The target was an ANTAR domain-containing protein from Streptomyces, or possibly one domain of it.

Target sequence: MTAPDGAGGVPWSRSVRAQADNLREQAGRLRASADAVTLLGEEGTVLRQRILTHADRAETAARSLERAAESLLGHEAVLAALARKRRESGGAPRIG

Starting 93-residue minibinder: KKKKKKLKKKRKKLKKLKKELKKLLKELKKALKILESMPDEHPDVIKALEKIISDIEELIDEIDNIDDGIIDTLTQSTNTPMNATSAIQAAMQ

A model of the two together, with the target as the first chain:
């Protein structure tokens, strides 16, 4: 069991964190764009609030992804340490 | 005439906003795919992402409905109902 192999050889924790960063970036872009709908008057005001709500929810999801990445990082470190210890022990002759 | 230009500008801005929503939707779907591939299970995060994705898809539909209303308004001043009014307006211009 090799913990560090995530998508494309990148650890899972890094892939998850990168995706969390992407979500936060895109949520920010969405927030910056939300004022565009104010040109619609009353309908735009309601729509703007819904857009901001979804940006908030995306940011909350990004936070959850970051916590998952942190948990994965700890798990990966433990597995890497165990694999190193087994290699140190099992790197001796396997003949007997 | 001036009103039509304002409505077309509104449509353009809605299109831009819809594009940003679709980009966020793409990133949410990528996040979901990563979580589903991971050896660790994060069912609460997966559920949250699925709900956000569904709600954003619904929001995009609502934006499309707003845009359809703008199209109807533009068509009424140009071509609807049944082209009689719009043809008269176009001839007057």
């Amino acid at each position: 069991m090799t913990a560090p192999d995530g998508a494309g050889g990148v650890p899972w924790s890094r892939s998850v964190r990168a995706q969390a960063d992407n979500l936060r970036e895109q949520a920010g872009r969405l927030r910056a764009s939300a004022d565009a709908v104010t040109l619609l008057g009353e309908e735009g005001t309601v729509l703007r609030q819904r857009i901001l709500t979804h940006a908030d929810r995306a940011e909350t999801a990004a936070r959850s992804l970051e916590r998952a990445a942190e948990s994965l990082l700890g798990h990966e470190a433990v597995l890497a340490a165990l694999a190193r210890k087994r290699r140190e022990s099992g790197g001796a002759p396997r003949i007997g | 005439k001036k009103k039509k230009k304002k409505l077309k500008k509104k449509r353009k801005k809605l299109k831009k906003l819809k594009k940003e929503l679709k980009k966020l939707l793409k990133e949410l779907k990528k996040a979901l795919k990563i979580l589903e591939s991971m050896p660790d299970e994060h069912p609460d995060v997966i559920k949250a992402l699925e709900k956000i994705i569904s709600d954003i898809e619904e929001l995009i539909d609502e934006i499309d409905n707003i845009d359809d209303g703008i199209i109807d308004t533009l068509t009424q001043s140009t071509n609807t109902p049944m082209n009689a009014t719009s043809a008269i307006q176009a001839a007057m211009q």

The site was a long, mostly helical surface, running from the target's Trp12 through Leu30 to a loop at Val37 to Leu40, and on past His54 and Arg57 to Leu72. Structures and binding outcomes alike came from evaluating computer models, not from measurement. Below, replaced residues belong to the binder and their contact partners to the target.

The first trial put glutamate in place of Ile52 on the second helix, which, per the model, probably enhanced recognition. Isoleucine had only rested against Arg57, whereas glutamate formed a salt bridge with it and a hydrogen bond to His54. Charge complementarity plausibly explained the gain, and this became the best design so far.

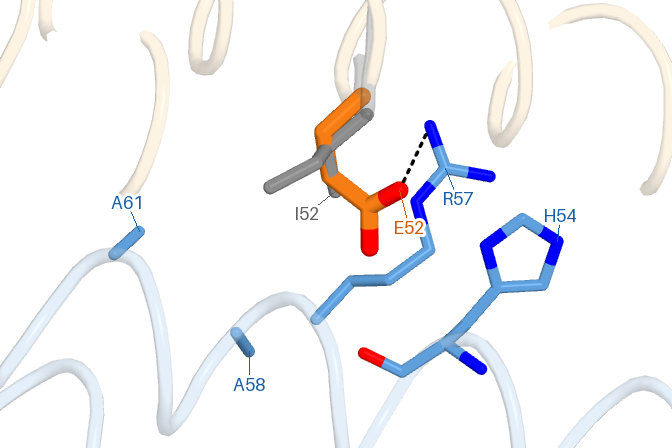
Glutamate in place of Ile52 near His54 and Arg57, with the old side chain gray, the new one orange and target residues blue. These views use one predicted model apiece and draw its polar contacts as dashes; the text goes by what most predictions agree on, which may be fewer bonds.

Next came arginine in place of Lys13, Lys23 and Lys51, and methionine in place of Gln93. In silico, affinity was on par with the best design so far, which was retained. Arg13 only grazed the target loop, position 23 still faced the like charge of Arg29, and neither Arg51 nor Met93 made lasting contact.

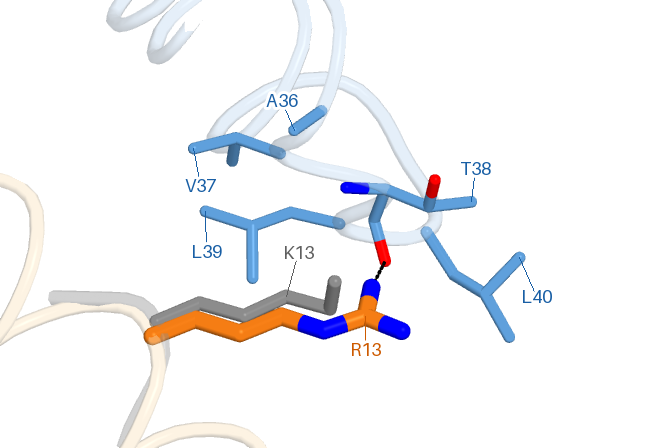
Arginine in place of Lys13 beside target residues Ala36 to Leu40.

Asparagine in place of Lys23 and Leu59, with aspartate in place of Glu27, made the binder a far worse predicted partner. The shorter Asp27 hydrogen-bonded to Gln26 instead of Gln19, and Asn23 scarcely reached Gln26. Asn59 traded packing against Arg50 for a hydrogen bond to His54, perhaps poor compensation for a lost hydrophobic side chain.

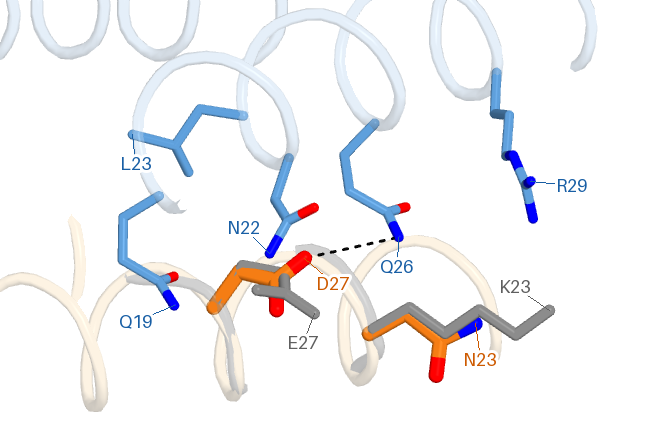
Aspartate in place of Glu27 and asparagine in place of Lys23, near Gln19, Gln26 and Arg29.

Lysine in place of Leu17, methionine in place of Leu59 and leucine in place of Ala90 sharply reduced modelled binding. No reliable pose emerged, so new contacts could not be read. Leu17, on the first helix, had packed against Leu47 and Ile51, and a charge among those nonpolar groups was a likely, though unproven, cause.

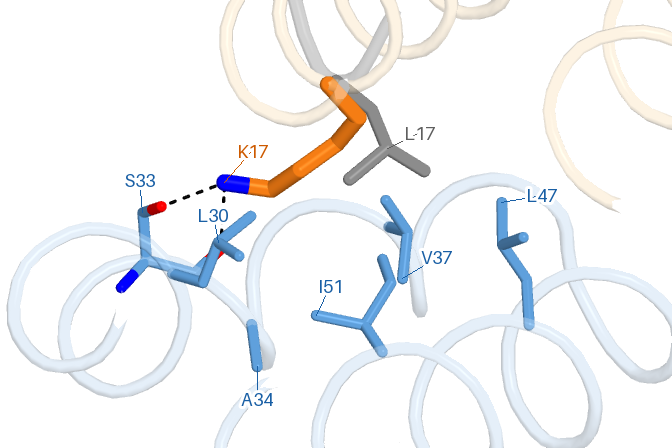
Lysine in place of Leu17 near Leu47 and Ile51.

With tyrosine in place of Leu17, histidine in place of Leu59 and serine in place of Ala91, computed affinity turned out lower. Tyr17 kept Ile51 but lost Leu47, and the binder's Leu21 left Leu30 and Ile51 for His54. His59 gained contacts, including a hydrogen bond to His54, and Ser91 had none. The bulkier rings may have disturbed the fit.

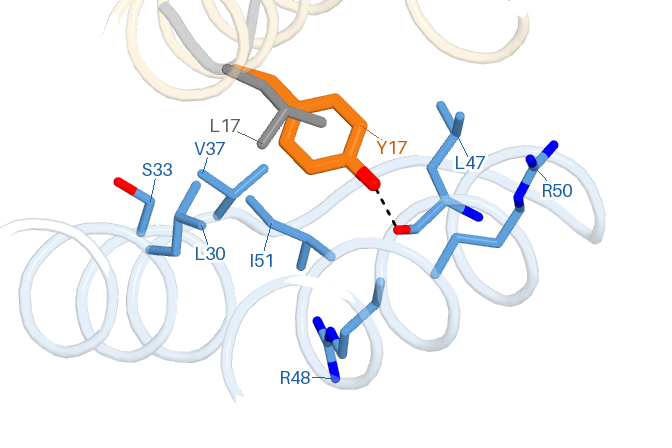
Tyrosine in place of Leu17 near Leu30, Leu47 and Ile51.

Leucine in place of Glu52, tried alone, was predicted to hurt binding. It packed against His54, Arg57 and Ala58 but gave up the salt bridge and hydrogen bond, while contacts with Leu47 and Ile51 were lost elsewhere. In this setting, the extra packing apparently could not repay those losses.

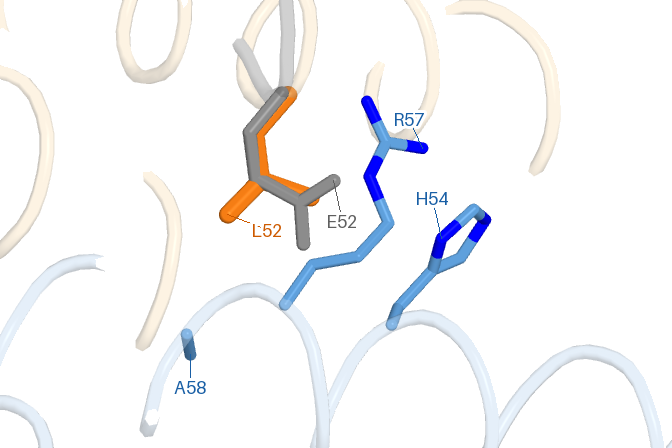
Leucine in place of Glu52 beside His54, Arg57 and Ala58.

According to the model, valine in place of Ile34, glutamate in place of Asp55 and leucine in place of Ala91 probably impaired recognition. Glu55 preserved the salt bridge to Arg57, and Leu91 stayed clear of the target. Suspicion therefore fell on the smaller Val34, which touched Val16 but relinquished Trp12 and Gln19.

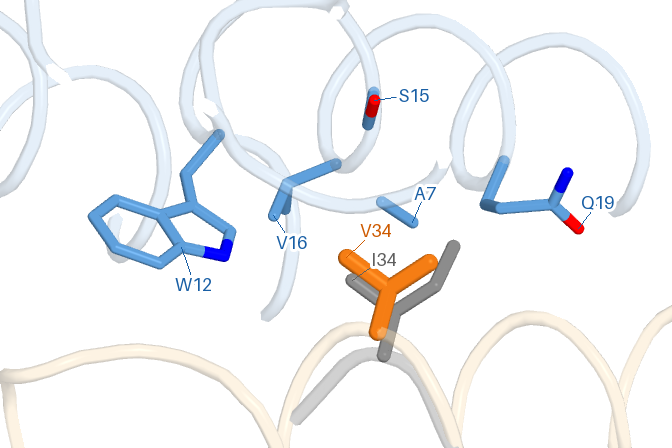
Valine in place of Ile34 near Trp12, Val16 and Gln19.

The following trial combined isoleucine in place of Val45, leucine in place of Glu52, alanine in place of Ile56 and arginine in place of Gly69. Affinity improved in silico, and all four were carried forward. Ile45 reached Leu65 as well as Ser64, and Arg69 formed a new salt bridge with Glu43. Leu52 packed as it had when tried alone, while Ala56 largely withdrew from His54. The companions evidently offset leucine's cost, perhaps through their new contacts or by making room for it.

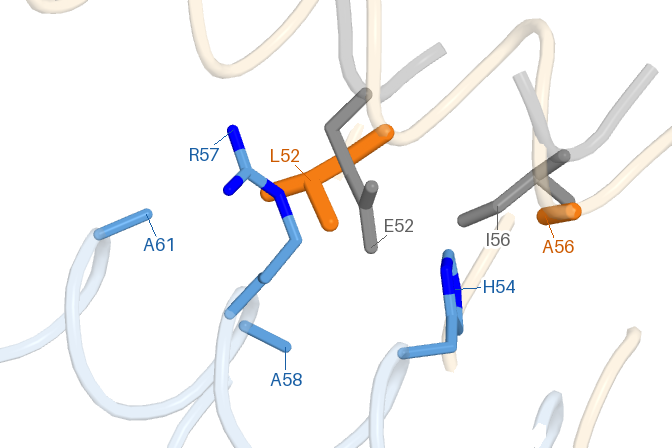
Leucine in place of Glu52 and alanine in place of Ile56, near His54, Arg57 and Ala58.

Arginine in place of Lys13, glutamine in place of Leu17 and lysine in place of Leu28 made the design bind worse in the calculations. Arg13 kept lysine's contacts, Gln17 added a hydrogen bond to Ser33, and Lys28 added one to His54. Those bonds may not have covered the cost of stripping water from polar groups beside Ile51 and Leu23.

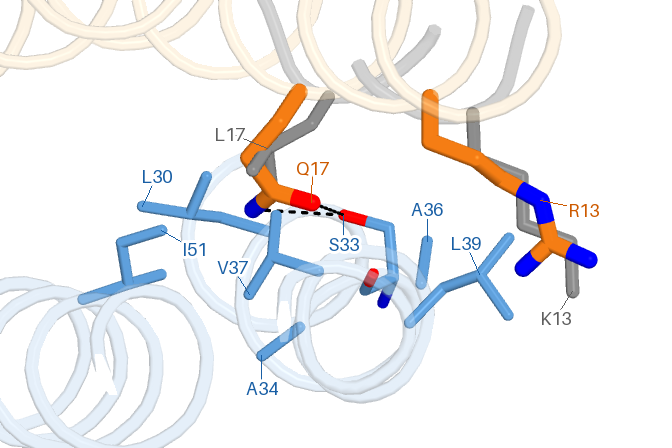
Glutamine in place of Leu17 and arginine in place of Lys13, near Ser33, Leu39 and Ile51.

In this binder, alanine in place of Glu27, glutamine in place of Ala48 and methionine in place of Ile66 boosted predicted binding, giving a new best design so far. Ala27 surrendered a hydrogen bond to Asn22, but Gln48, where alanine had made no steady contact, packed on Ala61 and hydrogen-bonded to Ser64. Met66 shifted from Leu40 to Glu43 and Leu47. Longer reach from the second helix may have helped, although no replacement was isolated.

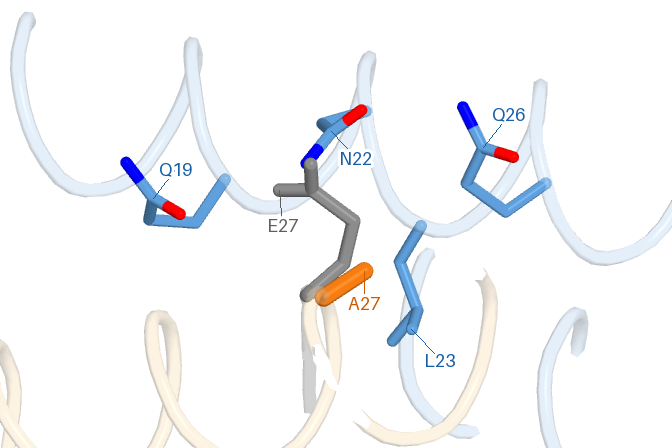
Alanine in place of Glu27 near Asn22, Leu23 and Gln26.

Modelled affinity was essentially unchanged by leucine in place of Met38, phenylalanine in place of His42 and glutamate in place of Asp55, and none was kept. In the binder's loop, Leu38 held Trp12 but lost Val16 and Leu72, while Phe42 picked up Ala68 and Leu72, possibly balancing the loss. Glu55 still paired with Arg57 and added a hydrogen bond to His54.

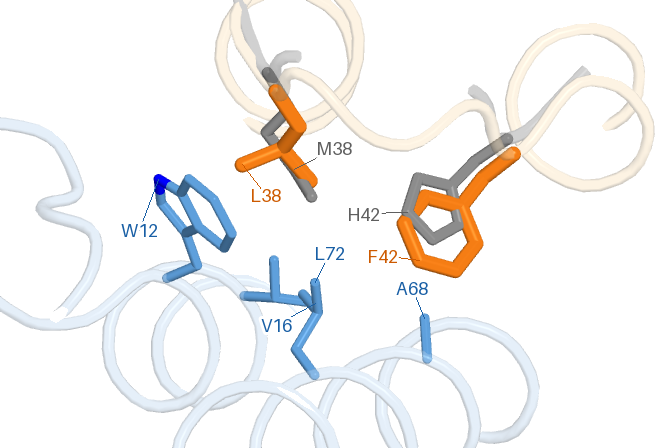
Leucine in place of Met38 and phenylalanine in place of His42, near Trp12, Val16, Ala68 and Leu72.

Methionine in place of Leu17, leucine in place of Glu20 and aspartate in place of Lys51 were together computed to be neutral, and were set aside. Met17 exchanged Ala34 for Val37 and Ile51. Leu20 forfeited a salt bridge to Arg29, while Asp51 removed a like charge near Arg57, so the electrostatic changes may have cancelled.

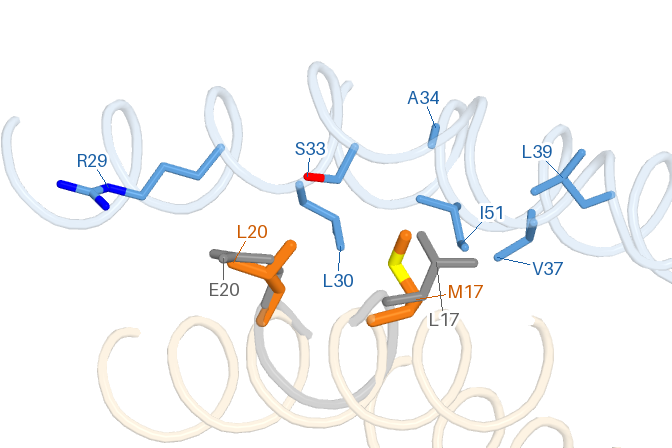
Methionine in place of Leu17 and leucine in place of Glu20, near Arg29, Leu30, Ser33 and Ile51.

Methionine in place of Leu17 alone probably left recognition intact, per the model, and leucine stayed. Methionine kept Ser33 and exchanged Ala34 for Leu47 and Ile51, suggesting that a flexible nonpolar chain of similar size served equally well.

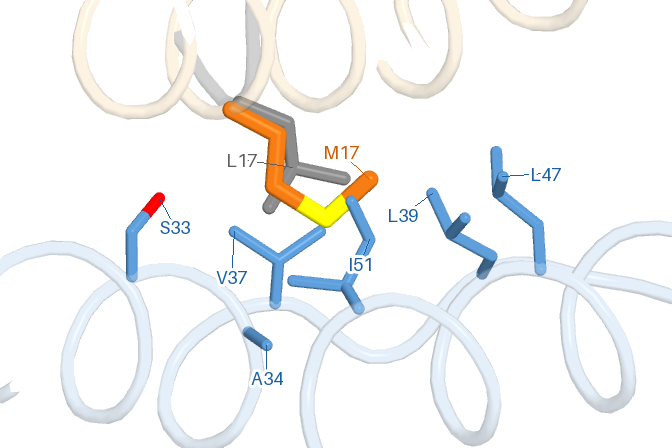
Methionine in place of Leu17 near Ser33, Leu47 and Ile51.

With tryptophan in place of Ile63, affinity declined in silico. The large ring kept Leu47 and reached Val37, but the binder's Lys13, Leu59 and Met66 lost Val37, Ile51 and Glu43, respectively. It seemed to gain its contact by crowding its neighbors.

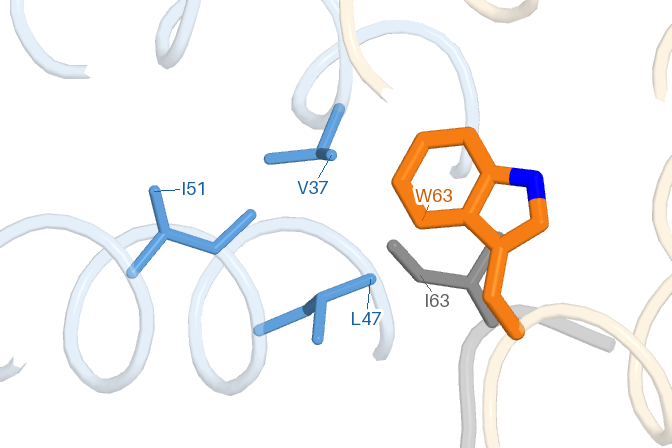
Tryptophan in place of Ile63 beside Val37, Leu47 and Ile51.

Phenylalanine in place of Glu20, tryptophan in place of Gln48 and threonine in place of Asp55 made predicted binding far worse. All three packed against the target, but the salt bridges to Arg29 and Arg57 and the hydrogen bond to Ser64 disappeared. Their combined loss was the likeliest explanation.

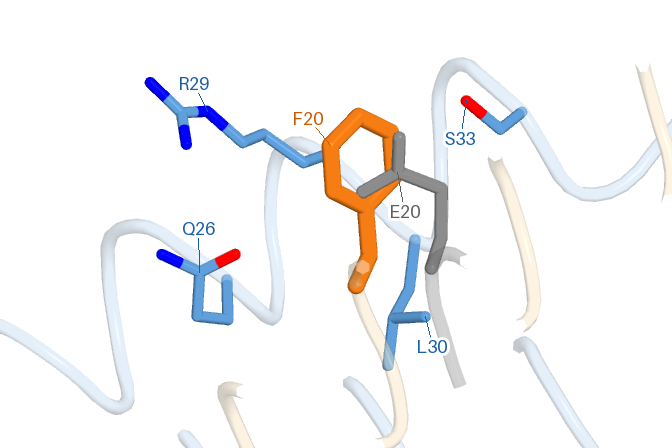
Phenylalanine in place of Glu20 near Arg29, Leu30 and Ser33.

Leucine in place of Met38, glutamate in place of Asp55 and aspartate in place of Glu58 did not appreciably alter modelled binding, and were not adopted. Leu38 retained Trp12 and Val16 but not Leu72, Glu55 engaged both Arg57 and His54, and position 58 stayed out of contact. These conservative replacements largely preserved the local chemistry.

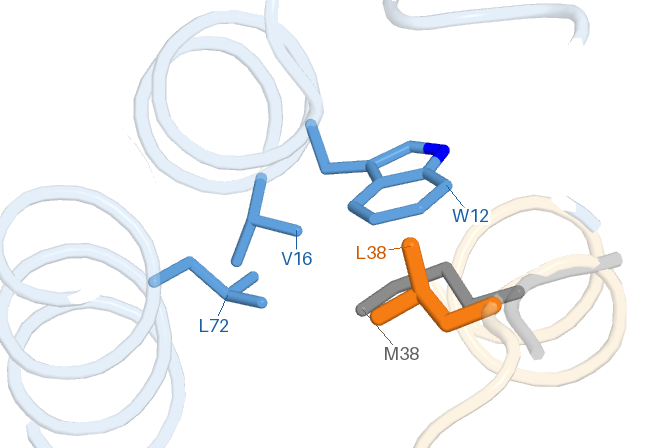
Leucine in place of Met38 near Trp12, Val16 and Leu72.

The best design overall came from the tenth trial and differed from the start by Ala27, Ile45, Gln48, Leu52, Ala56, Met66 and Arg69. Its interface was modelled with confidence, and its predicted binding was far better than the starting design's.

Final sequence: KKKKKKLKKKRKKLKKLKKELKKLLKALKKALKILESMPDEHPDIIKQLEKLISDAEELIDEIDNMDDRIIDTLTQSTNTPMNATSAIQAAMQ

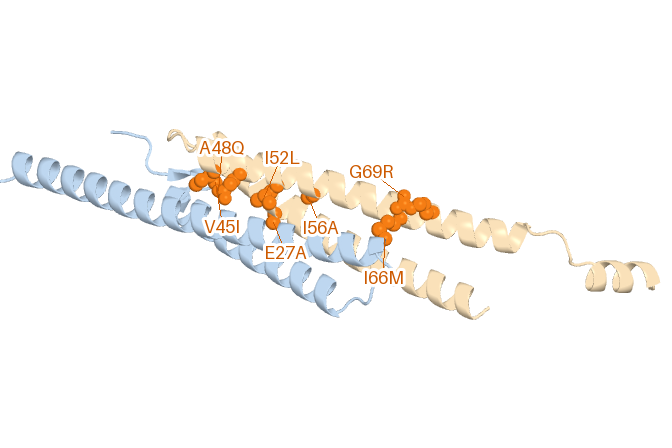
The final complex, with the target pale blue, the binder pale orange and side chains differing from the start as orange spheres.

The predictions favored medium-sized nonpolar side chains along the binder's two contacting helices: leucine or methionine at 17, leucine at 28 and 59, and isoleucine at 34, 45 and 63. Methionine or leucine at 38 covered the target's Trp12. Around this packing, the best design paired Glu20 with the target's Arg29, an acid at 55 with Arg57, Arg69 with Glu43, and Gln48 with Ser64. Position 52 depended on context, with glutamate preferred until leucine arrived alongside three other replacements. The predictions argued against tryptophan at 63 and, from combined trials only, against polar or charged groups at 17, 28 and 59, a smaller residue at 34, and giving up several polar pairings at once for packing.